# Shaping a minibinder for AP-2 complex subunit sigma

Our target is AP-2 complex subunit sigma: MVLSFILVQNRQGKTRLAKWYAPYSDEEKVKLKGEVHRLVAPRDQKYQSNFVEFKRSTKIVYRRYAGLFFCACVDATDNELAYLEAIHFFVEVLDQFFGNVCELDLVFNFYKVYAILDEVFLAGEIEETSKQVVLTRLEHLDKLE

Our starting binder is: GLQEIKEQTKLFYQNVADIRKMLARYVKRVVKASGGDKRVKRKVLKEKRRLLRFIERAIVRFDKAMRRALRALAA

Here is the predicted structure of the unmutated complex.
Amino acid sequence: MVLSFILVQNRQGKTRLAKWYAPYSDEEKVKLKGEVHRLVAPRDQKYQSNFVEFKRSTKIVYRRYAGLFFCACVDATDNELAYLEAIHFFVEVLDQFFGNVCELDLVFNFYKVYAILDEVFLAGEIEETSKQVVLTRLEHLDKLE
Amino acid sequence: GLQEIKEQTKLFYQNVADIRKMLARYVKRVVKASGGDKRVKRKVLKEKRRLLRFIERAIVRFDKAMRRALRALAA
């Protein structure tokens, strides 16, 4: 399974979290952030799927939560259901760790949010799917603070 | 590695700047909508100061975490 990038964006298209697993230039990153927003933001959650073609060889798998879009760019032939579950799991961990996670939590606790992301997704792969394992590791990080 | 630390830092401080701008606009809108009521102005400025303190604490935590990450790369 091949993950190219993860973006978390608000309704206005501001990127609150970004992780790049493929080598992109700074110009490409700016362009991709805008393209993903324009692609997912107008979609009707009720009548359209949580995945969409993105450039010929990839697709965007996404979920909307708390006014945010949690987006993963994956290979077109990858199992979108696995990535939807990983995104759902990531949101569940955030929600349990912060209690009803919101946009401000991503900023106020940016490093911890990034650490959670790395626990779930490592080197472009879904790495950890056990909520308890992730929460236990985060507990250790809090003690080091 | 180092490039990732630079990327995280850039994004974090962009997010901090965005929140500061949003707070400034929010305060202006609330005061204007109240017709300049001094009680409303006092309350919203108190809320702004509270949120700015949260931002300052977040900056301290982030800078500390980035210094740790840099030391780990040098080791």

All structures and outcomes here are computed predictions, and none has been checked by experiment.

## Along the binder's first helix

Round 1 gives the binder aspartate in place of both Glu7 and Gln8, leucine in place of Ala58 and isoleucine in place of Met66. By the score, this is far inferior to the parent, our best design so far. In the parent, Glu7 forms a salt bridge with target Lys29, Gln8 lies against target Phe110 and Tyr114, and Ala58 meets target Phe108. The variant cannot be placed reliably, perhaps because of new charge or bulk beside those rings.

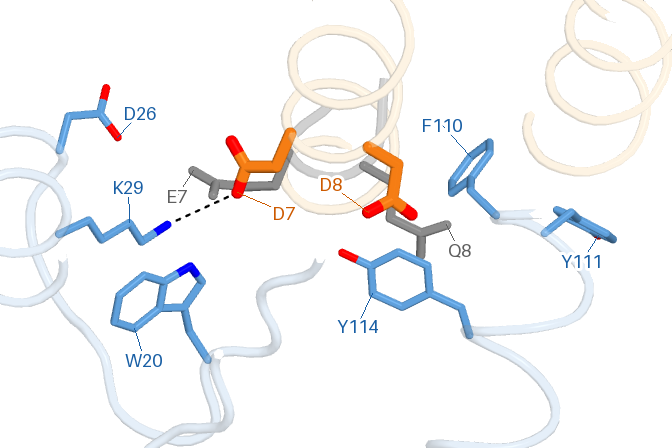
Aspartates in place of Glu7 and Gln8, old side chains gray and new orange, with target residues including Lys29 and Tyr114 in blue. Here and below, any dashes link polar atoms that lie close in one sampled model; the description keeps to bonds found in a majority of the models.

Round 2 tries valine in place of Gln8 and serine in place of Asn15, and predicted binding is much weaker. The binder's Asn15 hydrogen-bonds to target Arg16, including its backbone. Serine may be too short for that, though valine could share the blame.

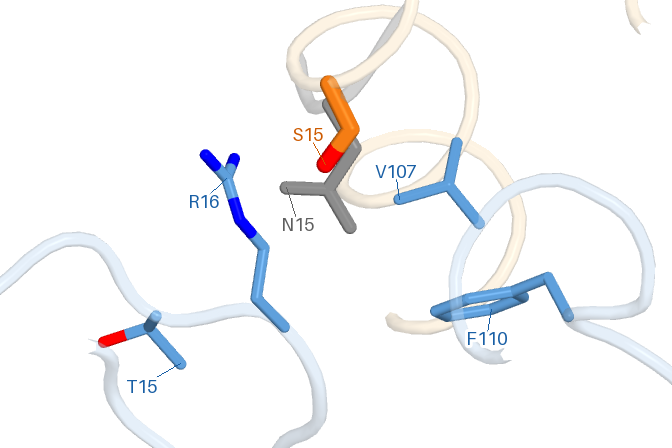
Serine in place of Asn15, overlaid on the parent's pose near target Arg16 and Val107.

With phenylalanine in place of Asn15 and tyrosine in place of Phe54, round 3 is far less likely to bind, by the model. A phenyl ring cannot supply asparagine's hydrogen bonds, and tyrosine brings a hydroxyl near target Phe108. Either might matter.

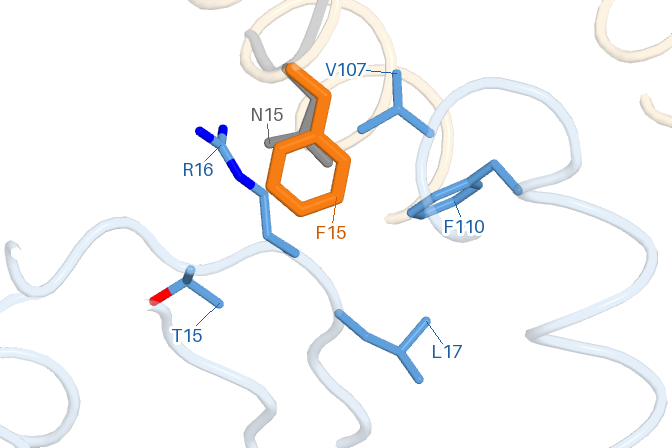
Phenylalanine in place of Asn15, overlaid on the parent's pose near target Arg16 and Val107.

Round 4 puts valine in place of Leu11, serine in place of Leu51 and histidine in place of Lys64. The set is expected to hurt badly. Binder Leu11 nestles among target Thr15, Arg16, Leu17, Ala18 and Phe110, while the other two only graze the target, so valine's shorter reach is our main suspect.

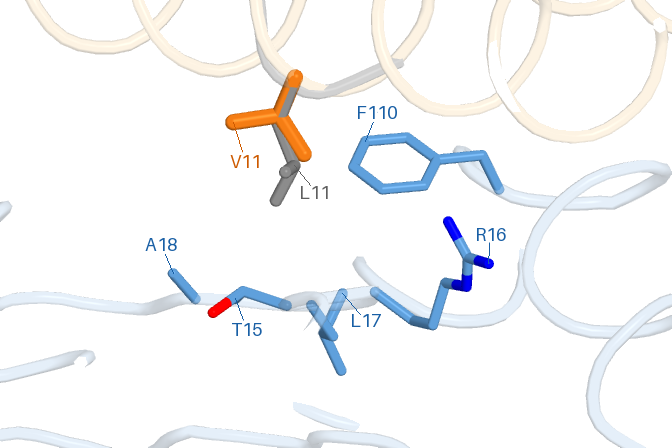
Valine in place of Leu11, overlaid on the parent's pose near target Leu17 and Phe110.

In round 5, lysine in place of Gln3 and tryptophan in place of both Glu7 and Asp18 are predicted to be very damaging. The two acids pair with target Lys29 and Arg16, respectively, and trading both salt bridges for bulky rings is a plausible cause.

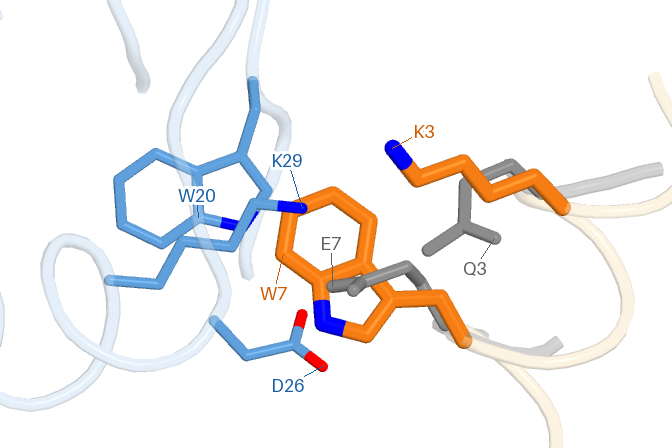
Tryptophan in place of Glu7 and lysine in place of Gln3, overlaid on the parent's pose near target Asp26 and Lys29.

Round 6 brings aspartate in place of Glu7 and asparagine in place of Gln8. The variant is predicted to bind more tightly and becomes the parent. Both side chains shorten but keep their chemistry: Asp7 still pairs with target Lys29, and Asn8 still meets target Phe110 and Tyr114. No new contact explains the gain.

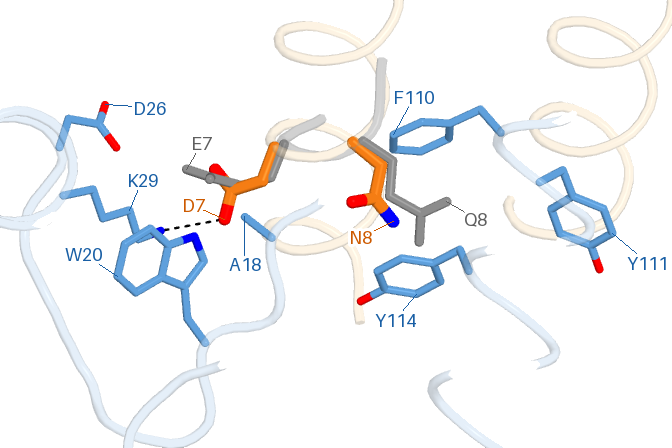
Aspartate in place of Glu7 and asparagine in place of Gln8, near target Lys29, Phe110 and Tyr114.

## Around the target's aromatic patch

Round 7, with serine in place of Asn15 and tryptophan in place of Arg61, is far inferior by the score. Binder Arg61 hydrogen-bonds to the backbone of target Phe108, so each helix probably loses a polar anchor, though we have no dependable structure to inspect.

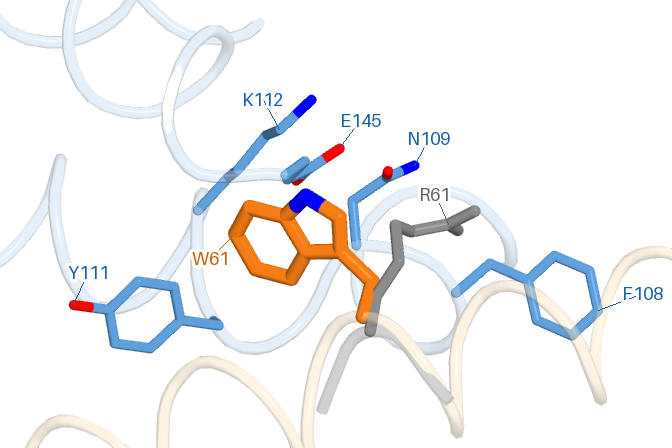
Tryptophan in place of Arg61, overlaid on the parent's pose near target Phe108 and Glu145.

Round 8 uses valine in place of Phe54, leucine in place of Ile55 and tyrosine in place of Phe62. Together they are expected to help, and we carry them forward. Val54 and Leu55 keep contact with target Phe108, as Tyr62 does with target Phe110, while binder Asn8 gains a hydrogen bond to target Tyr114. The fit may be better, but we cannot credit any single mutation.

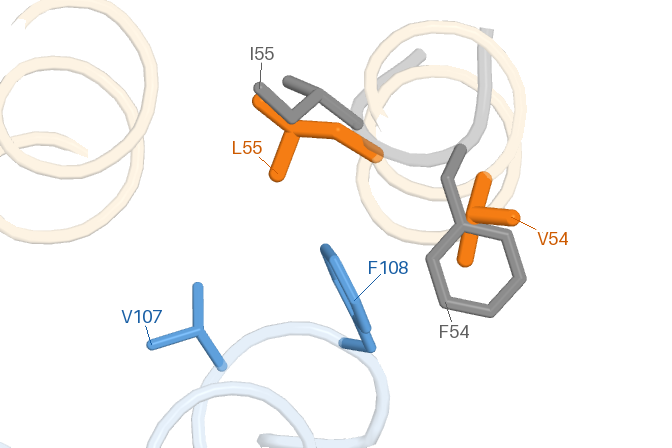
Leucine in place of Ile55 and valine in place of Phe54, beside target Val107 and Phe108.

For round 9 we have leucine in place of Gln3, serine in place of Phe12 and glutamate in place of Arg68. The model finds binding much less likely. Serine removes a ring that rests on target Phe110, and glutamate could turn a salt bridge with target Glu145 into repulsion.

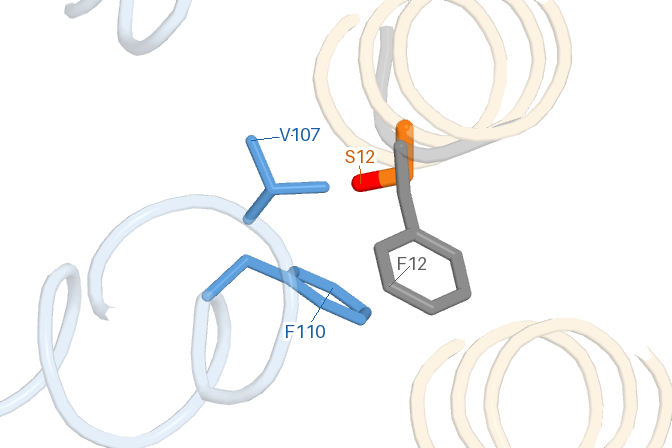
Serine in place of Phe12, near target Val107 and Phe110.

Round 10 pairs aspartate in place of Asn8 with phenylalanine in place of Tyr62, and is predicted to bind more weakly. Asp8 touches target Tyr114 without the hydrogen bond. Binder Leu11 also leaves target Phe110, and binder Arg61 trades its backbone bond for a salt bridge with target Glu145. A charge may sit poorly against this aromatic surface.

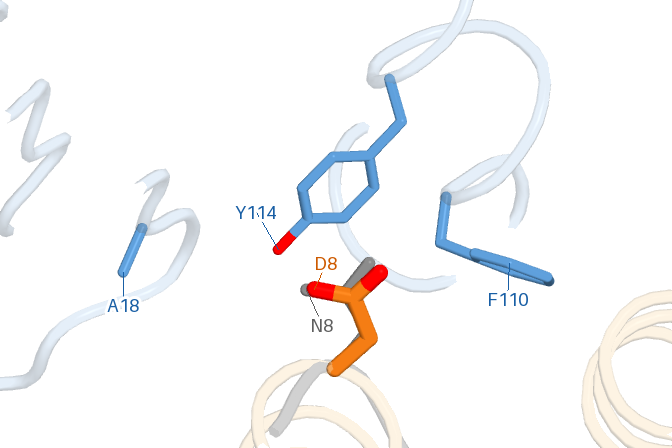
Aspartate in place of Asn8, near target Phe110 and Tyr114.

## The hydrophobic core and its rim

Round 11 has glutamine in place of Leu11, tyrosine in place of Lys64 and valine in place of Ala65. By the score, it is inferior. Gln11 gains hydrogen bonds to the target's Lys33 and Thr15 backbone but gives up target Leu17 and Ala18, while the other two positions keep their partners. Polar bonds seem a poor exchange for leucine's packing.

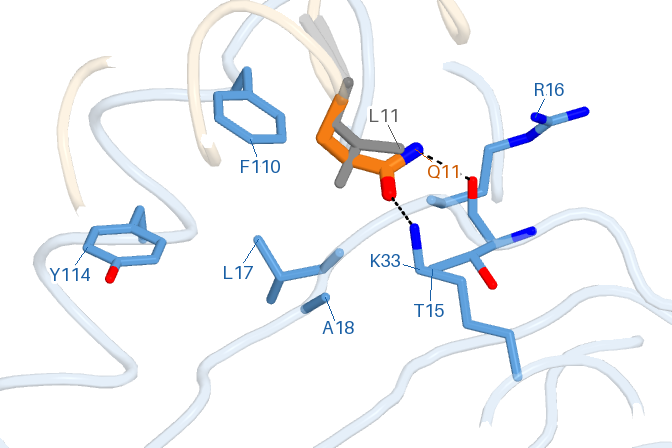
Glutamine in place of Leu11, among target Thr15, Leu17, Ala18 and Lys33.

In round 12, isoleucine in place of Phe12, valine in place of Leu55 and glutamate in place of Met66 are expected to hurt greatly. Smaller, beta-branched side chains may cover target Phe110 and Phe108 poorly, but the modelled complex is too uncertain to tell.

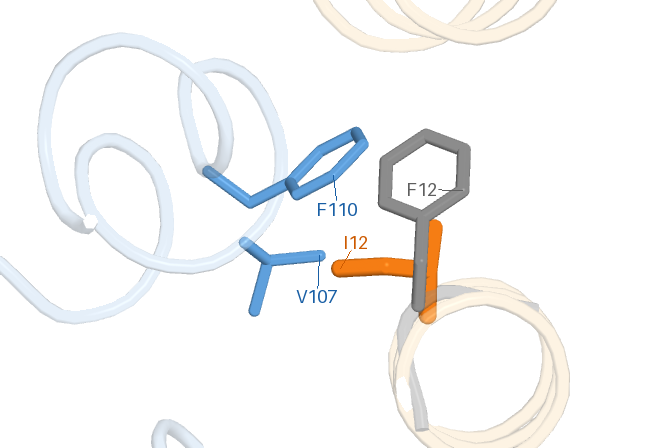
Isoleucine in place of Phe12, near target Val107 and Phe110.

Round 13 tests phenylalanine in place of Tyr62 and arginine in place of Ala69. The pair is predicted to be tolerated, about level with the parent, which we keep. Phe62 still meets target Phe110, and Arg69 finds no lasting partner. Binder Asn8 loses its hydrogen bond, so that bond looks dispensable, and round 10's setback points toward the aspartate itself.

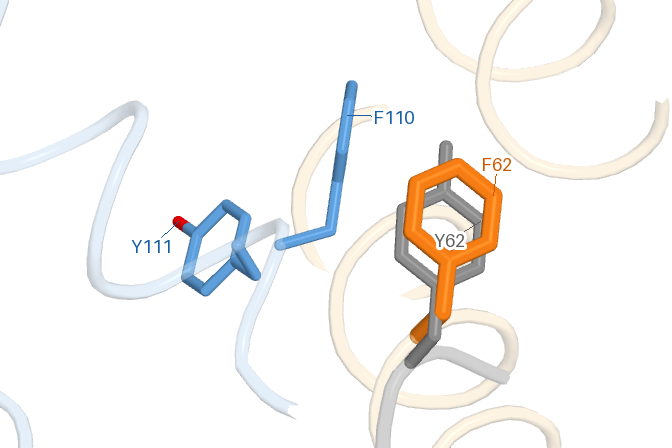
Phenylalanine in place of Tyr62, beside target Phe110 and Tyr111.

Round 14 combines glutamate in place of Gln14, glutamine in place of Val54, phenylalanine in place of Tyr62 and arginine in place of Ala69. This is predicted to be advantageous and becomes the parent. Glu14 now brushes target Lys33, Gln54 stays against target Phe108, and Arg69 reaches target Tyr111. Only the first two mutations separate this from round 13, so one or both presumably tip the balance.

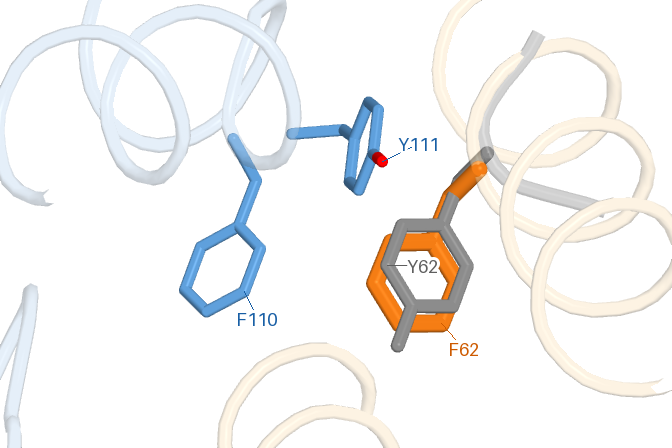
Phenylalanine in place of Tyr62, with target Phe110 and Tyr111.

Round 15 introduces lysine in place of Leu11, tryptophan in place of Asp18, valine in place of Gln54 and methionine in place of Phe62. Binding is far less likely, by the model. Lysine would put charge into a largely nonpolar site near target Lys33, and tryptophan cannot keep the salt bridge to target Arg16. Both could contribute.

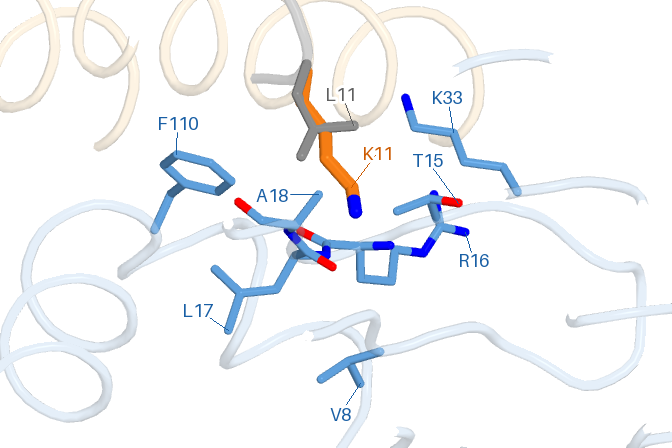
Lysine in place of Leu11, overlaid on the parent's pose near target Leu17, Lys33 and Phe110.

With phenylalanine in place of Leu11 and isoleucine in place of both Phe12 and Arg69, round 16 is predicted to bind much more weakly. The parent's side chains fit against target Phe110 and Tyr111, whereas the variant finds no convincing position. All three replacements are hydrophobic, which suggests that shape matters too.

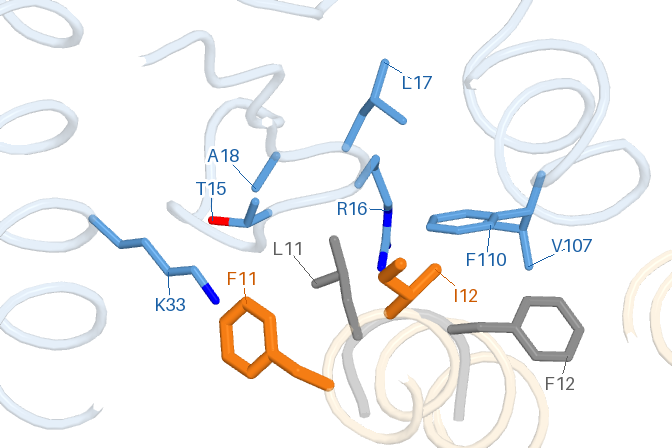
Phenylalanine in place of Leu11 and isoleucine in place of Phe12, overlaid on the parent's pose near target Leu17 and Phe110.

Round 17 puts aspartate in place of Asn15 and phenylalanine in place of Met22, and is far inferior by the score. Asp15 forms a salt bridge with target Arg16 but loses asparagine's hydrogen bonds, while Phe22 drops a faint contact with that arginine. Aspartate's side chain cannot donate a hydrogen bond, which may be the larger problem.

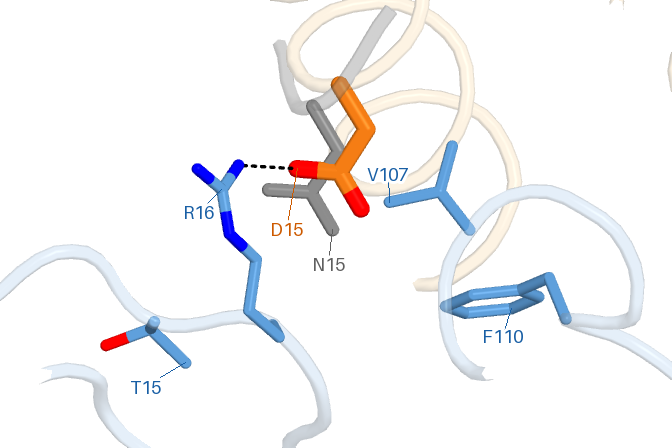
Aspartate in place of Asn15, near target Arg16 and Val107.

## The whole interface

Our best design comes from round 14 and is far superior to the start by the score. Its interface is confidently modelled, and its new residues are Asp7, Asn8, Glu14, Gln54, Leu55 and Arg69.

Here is its sequence: GLQEIKDNTKLFYENVADIRKMLARYVKRVVKASGGDKRVKRKVLKEKRRLLRQLERAIVRFDKAMRRRLRALAA

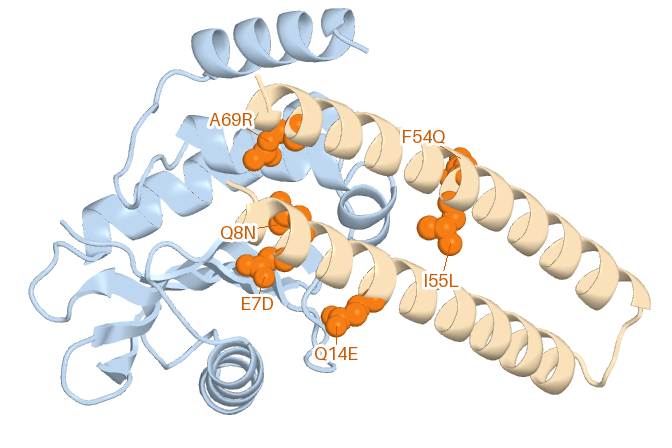
The final complex, target pale blue and binder pale orange, with side chains that differ from the start as orange spheres.

So what does this target want? Mutations come in groups here, so each preference is an inference. On the binder's first helix, the predictions favor leucine at 11 and phenylalanine at 12 against target Phe110, with asparagine at 15 bonding to target Arg16. Around these they favor a neutral amide at 8, and acids at 7 and 18 facing target Lys29 and Arg16.

On the second helix, they favor leucine at 55 and arginine at 61 against target Phe108, and an aromatic ring at 62 against target Phe110. Position 54 accepts varied side chains. The changes to avoid, by these predictions, are charging position 8, resizing or polarizing 11, removing the ring at 12, and giving up the amide at 15.